# A helical minibinder against the methyltransferase RsmD

The starting design was an 87-residue minibinder with two helices and an aspartate-rich N-terminus, and it had no well-defined position on its target. That target was the 16S rRNA (guanine(966)-N(2))-methyltransferase RsmD from Rhodobacterales. All structures and binding outcomes described here came from a structure prediction model, and none was measured experimentally.

Target sequence: MRVIGGTLKGRRLSSIKAEDNMINLRPTGDRVKENLFNILLGGKFEIKIEQARILDIFAGTGALGIEAISRGGKSCTFVEKNKSCLKILNANISSFNIKDQTSIKILDATEMPLNFDEAFNLVFLDPPYRRSLGESAIRSALASNWLSDNALVVLEEGEKKNYLEGFSLEDVRKYGDTILHFFRKVPD

Starting binder sequence: DDDDDDDDDDDEEEIRYIEIQLKQMLKRNIEAYLIIASLLEYYERNDDDGDDDLKKITAKLIKLYIKNARRIARLIAKLEKLKAKRQ

Each mutant was made from, and compared with, the current lead, meaning the best design up to that point. All mutations were in the binder.

## 1. R71->V

R71->V replaced a long, positively charged side chain in the binder's second helix with a small, branched one. Without a reliable pose, R71 had no assignable partners. The mutant scored level with the starting design, which remained the current lead. It too failed to settle on the target.

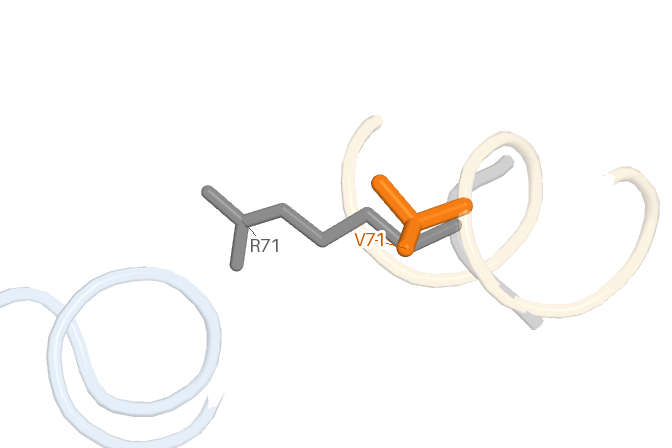
R71->V with the old binder laid onto the new pose, old side chain gray and new one orange; target residues, blue in close-ups, were too distant to draw. In every panel, a dashed line is a polar contact in that particular model; the text counts only contacts that most of the models share.

## 2. L75->Y

L75->Y put an aromatic ring in the second helix, replacing a leucine whose contacts were likewise undefined. Predicted binding was essentially unchanged, and the mutation was dropped. The binder's placement stayed uncertain.

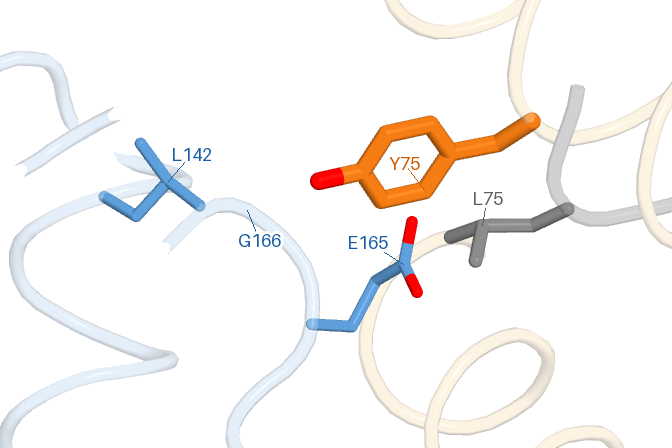
L75->Y, with target residues L142, E165 and G166.

## 3. D7->E and A32->I

In the first helix, D7->E lengthened an acidic side chain and A32->I enlarged a nonpolar one. Neither original residue had known partners. The mutant was more likely to bind, by the model, and became the current lead.

The binder now had a defined pose, with I32 against target L114 and E7 making no lasting contact. Isoleucine plausibly supplied a hydrophobic foothold that alanine was too short to offer, although neither mutation was tested alone.

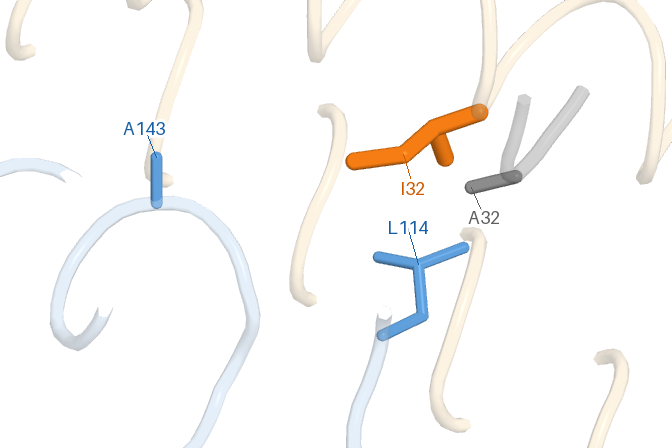
A32->I, with target residues L114 and A143.

## 4. L64->I and K78->P

L64->I altered a second-helix leucine that rested on target A143, S144 and N145. K78->P removed a lysine that lay against target Y163 and hydrogen-bonded to it. The pair was computed to be neutral and was not kept.

I64 retained only target N145, P78 had no stable partner, and binder Q24 gained a hydrogen bond to target S136. Either the lost contacts mattered little or the new bond offset them.

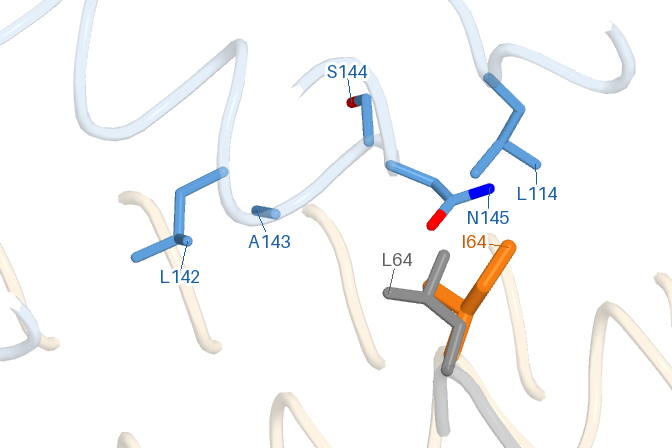
L64->I, with target residues including A143, S144 and N145.

## 5. N68->I

N68->I replaced a second-helix asparagine that hydrogen-bonded to the backbone of target A143. The mutation was computed to be unfavorable, so N68 stayed. The mutant could no longer be placed reliably. An isoleucine side chain cannot form hydrogen bonds, which suggested that this polar link helped locate the helix.

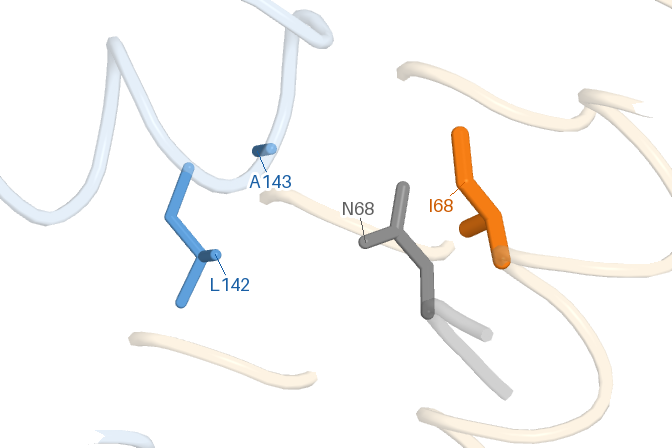
N68->I, with target residues L142 and A143.

## 6. I57->L

I57->L moved the branch point of a second-helix side chain that touched target F116. The mutant scored alongside the current lead and was set aside. Leucine met the same ring, and binder Q24 gained a hydrogen bond to target S136. The ring apparently accepted either aliphatic shape.

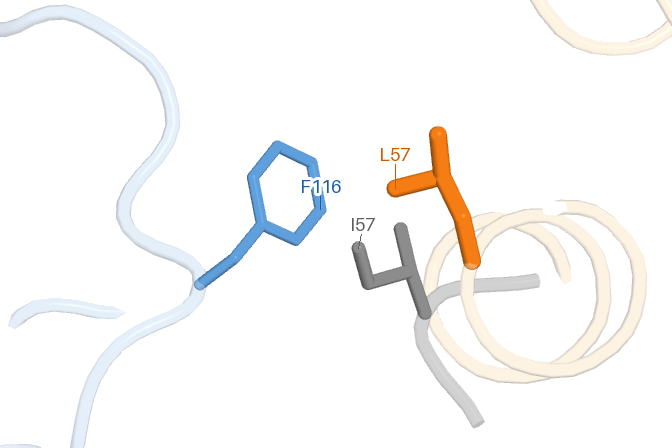
I57->L, with target residue F116.

## 7. Q24->A

Q24->A shortened a first-helix glutamine that hydrogen-bonded to target R139 and to the backbone of target T110 and S136. Predicted binding hardly moved, and Q24 was retained. Alanine made no persistent contact. The glutamine's bonds may have gained little over those that the same groups could make with water.

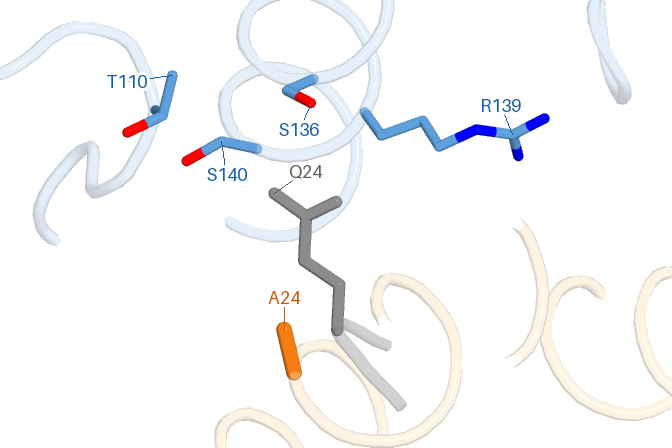
Q24->A, with target residues T110, S136, R139 and S140.

## 8. E14->M

E14->M exchanged a first-helix glutamate, which only grazed target Y163, for a flexible nonpolar residue. The mutation was predicted to boost binding and was carried forward.

M14 had no consistent partner, so contacts did not explain the gain. One possibility was that shedding negative charge helped near a surface bearing target E135 and E165.

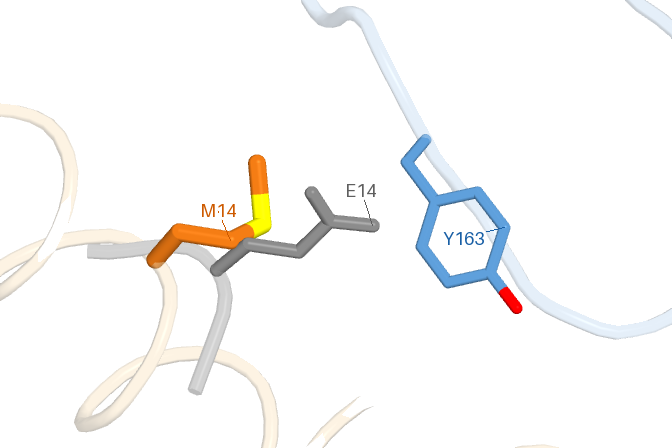
E14->M, with target residue Y163.

## 9. R16->S and L61->P

R16->S removed a first-helix arginine with no regular target contact, while L61->P replaced a second-helix leucine lying on target F116. The mutant was about as likely to bind, by the model, and was not adopted.

S16 stayed free, and P61 still met target F116. Binder I35 and L64 joined that ring as I57 left it, and binder I20 reached target R139. Binder Q24 lost its bond to the backbone of target S136, and L64 parted from target S144. Repacking may have compensated for proline's tendency to disturb helices.

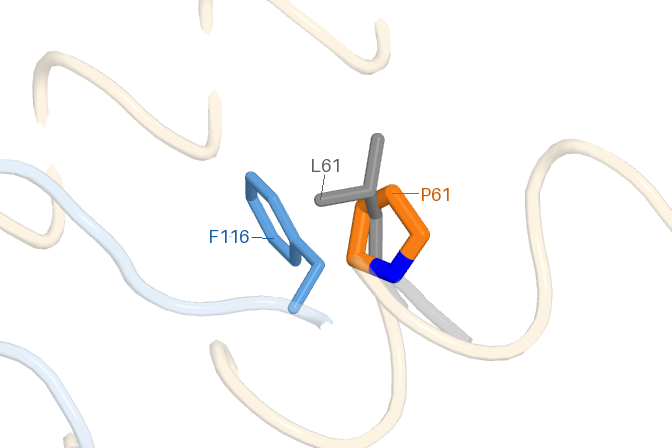
L61->P beside target F116, with the old binder laid onto the new pose.

## 10. Q21->R

Q21->R introduced a positive charge where a first-helix glutamine leaned on target R139. The mutant was predicted to bind more weakly and was discarded.

R21 formed a salt bridge with target E135 but also lay against target R139. Repulsion between the arginines probably outweighed the new ion pair.

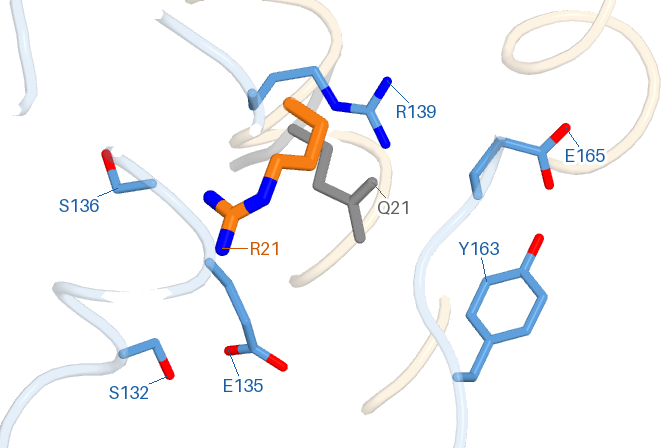
Q21->R, with target residues including E135, R139 and E165.

## 11. I20->L and Q24->V

In the first helix, I20->L changed a residue that brushed target R139. Q24->V removed hydrogen bonds to that arginine and to the backbone of target S136. Together they were computed to make little difference, and the current lead stood.

L20 settled against target R139, while V24 only skimmed target R139, S140 and A143. Binder K78 traded packing on target Y163 for a salt bridge with target E165, and binder L64 lost target S144. Again, the hydrogen bonds of Q24 seemed dispensable.

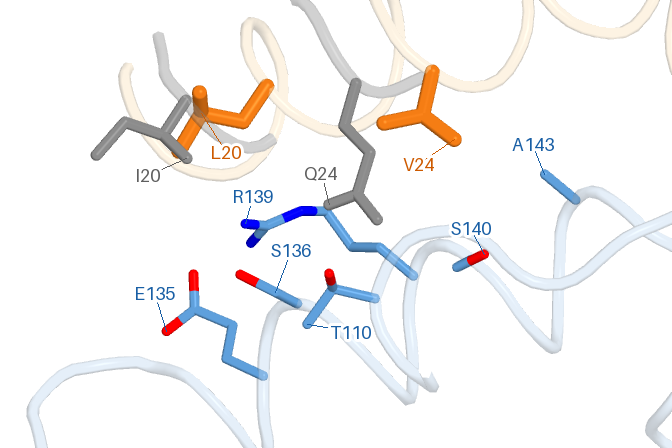
Q24->V and I20->L, with target residues including S136, R139, S140 and A143.

## 12. N68->F and R71->A

N68->F replaced the asparagine that touched target A143 and bonded to its backbone. R71->A removed an arginine that contacted target L142 and formed a salt bridge with target D188, close to the like charge of target K185. The mutant scored far below the current lead and was rejected.

F68 lay on target A143 and N145, while A71 scarcely reached target D188. Other contacts rearranged: binder K67 paired with target D149, for example, and binder I57 left target F116. Nonpolar packing seemed a poor substitute for the lost polar links, though the blame could not be divided between the mutations.

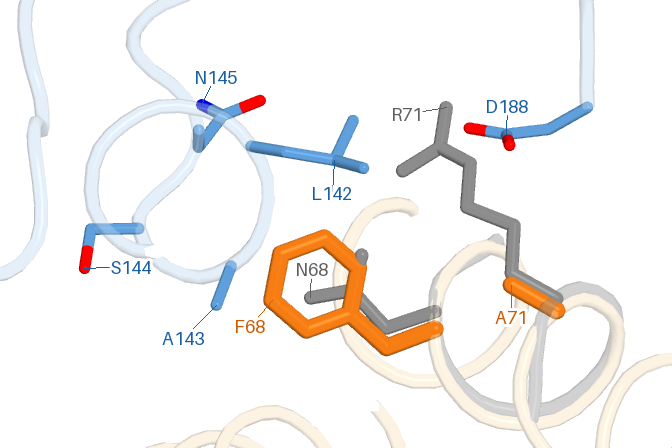
N68->F and R71->A near target residues including L142, A143, N145 and D188, with the old binder laid onto the new pose.

## 13. R16->Y and L64->T

R16->Y changed an arginine that still lacked a stable partner. L64->T replaced the leucine resting on target A143, S144 and N145. The pair was predicted to diminish binding sharply, and neither was kept.

The binder lost its defined pose. Threonine is smaller, more polar and less suited to helices than leucine, making it the likelier cause, especially as isoleucine had been tolerated there. A contribution from Y16 could not be excluded.

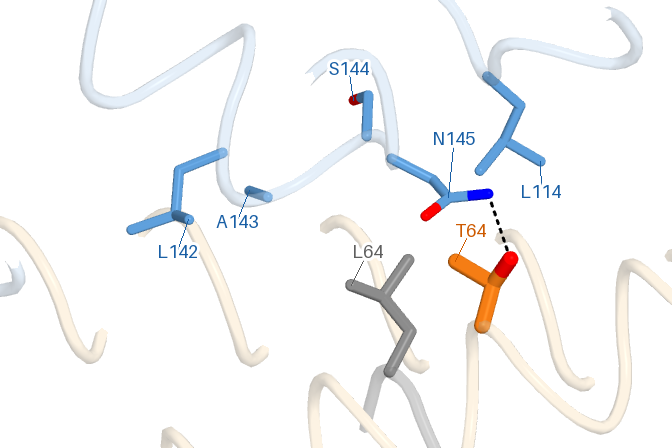
L64->T, with target residues including A143, S144 and N145.

## 14. Y17->Q and R70->K

Y17->Q replaced a first-helix tyrosine that lay against target E135 and Y163 and hydrogen-bonded to the latter's backbone. R70->K was a conservative exchange at a second-helix position without lasting target contact. The mutant was predicted to bind more tightly and became the current lead.

Q17 hydrogen-bonded to target R139, while K70 remained unengaged. Target E165 gained a backbone hydrogen bond with binder Q21 and a salt bridge with binder K78. The slimmer glutamine may have let both helices fit this polar patch better.

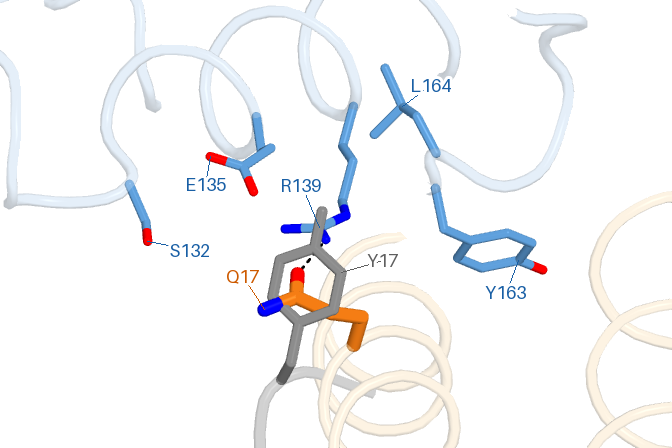
Y17->Q, with target residues including E135, R139 and Y163.

## 15. Q17->Y

Q17->Y restored tyrosine in place of the glutamine bonded to target R139, leaving K70 intact. The reversal was computed to be strongly unfavorable, so Q17 stayed.

Y17 rested on target E135 without bonding to R139. The links from binder Q21 and K78 to target E165 disappeared, as did the packing of binder Q24 on target R139. By isolating position 17, this mutant indicated that glutamine, rather than K70, had driven the preceding gain.

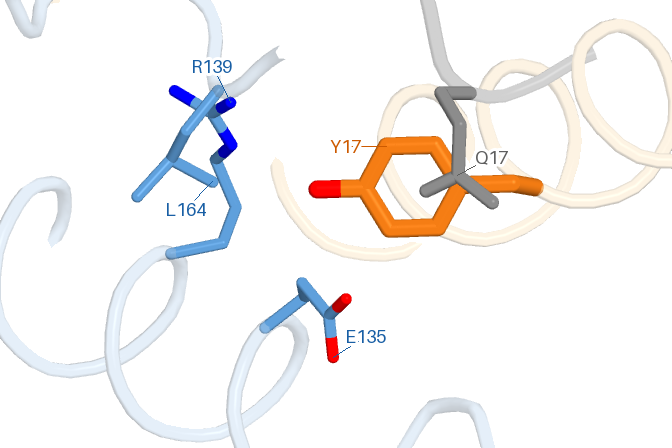
Q17->Y, with target residues E135, R139 and L164.

## 16. Q21->L

Q21->L put a hydrophobic side chain where glutamine touched target R139 and bonded to the backbone of target E165. The mutant scored above the current lead and replaced it.

L21 nestled against target R139, L142 and A143, and the pose shifted. Binder R16 gained a salt bridge with target E135, although it also approached target R139, and binder E13 neared the like charge of E135. Binder Q17 lost its bond to target R139, R28 left target A143, and I57 left target F116. Leucine probably suited the nonpolar patch beside the target arginine's aliphatic stem, without the repulsion that R21 had brought.

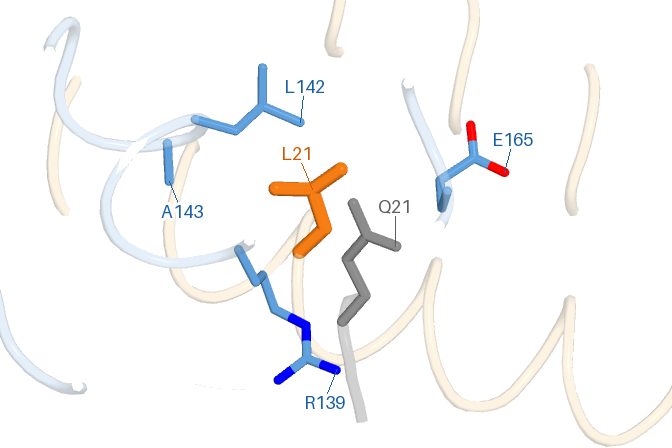
Q21->L, with target residues R139, L142, A143 and E165.

## The final design

Mutant 16 was the best design overall. It was far more likely to bind than the starting design, by the model, and its interface was predicted with confidence. It carried D7->E, E14->M, Y17->Q, Q21->L, A32->I and R70->K.

Final binder sequence: DDDDDDEDDDDEEMIRQIEILLKQMLKRNIEIYLIIASLLEYYERNDDDGDDDLKKITAKLIKLYIKNAKRIARLIAKLEKLKAKRQ

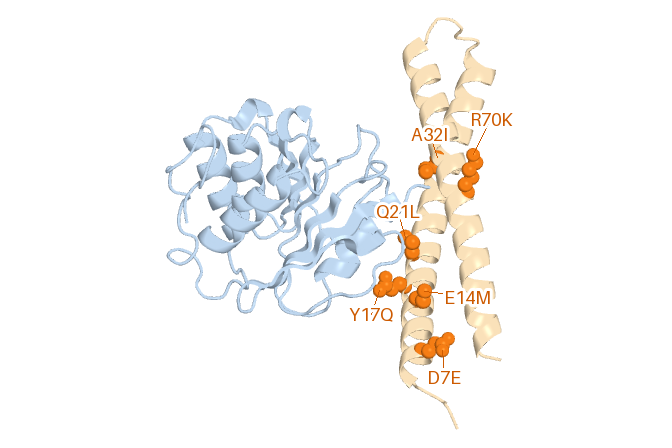
The final complex, with the target pale blue, the binder pale orange and side chains that differ from the start as orange spheres.

## What this target wanted from a binder

The predictions favored aliphatic side chains at the center of the interface: binder L21 against target R139, L142 and A143, and probably binder I32 against target L114. Binder I35 and L61 extended this surface over target F116, while binder L64 met target N145.

Near target E135, Y163 and E165, they favored uncharged, flexible residues on the first helix. Binder position 17 preferred glutamine, which ended up bonded to the backbone of target Y163 and E165. Position 14 preferred methionine, finally lying on target Y163, to glutamate. The second helix supplied positive charge, with binder K67 and R71 pairing with target D188 and binder K78 with target E165, although no mutant isolated these salt bridges.

The predictions argued against arginine at binder position 21, tyrosine at 17 and, less certainly, threonine at 64. They also favored asparagine over large hydrophobic residues at 68, even though N68 was not among the final contacts. Binder positions 24 and 57 were more forgiving in the designs where they were varied.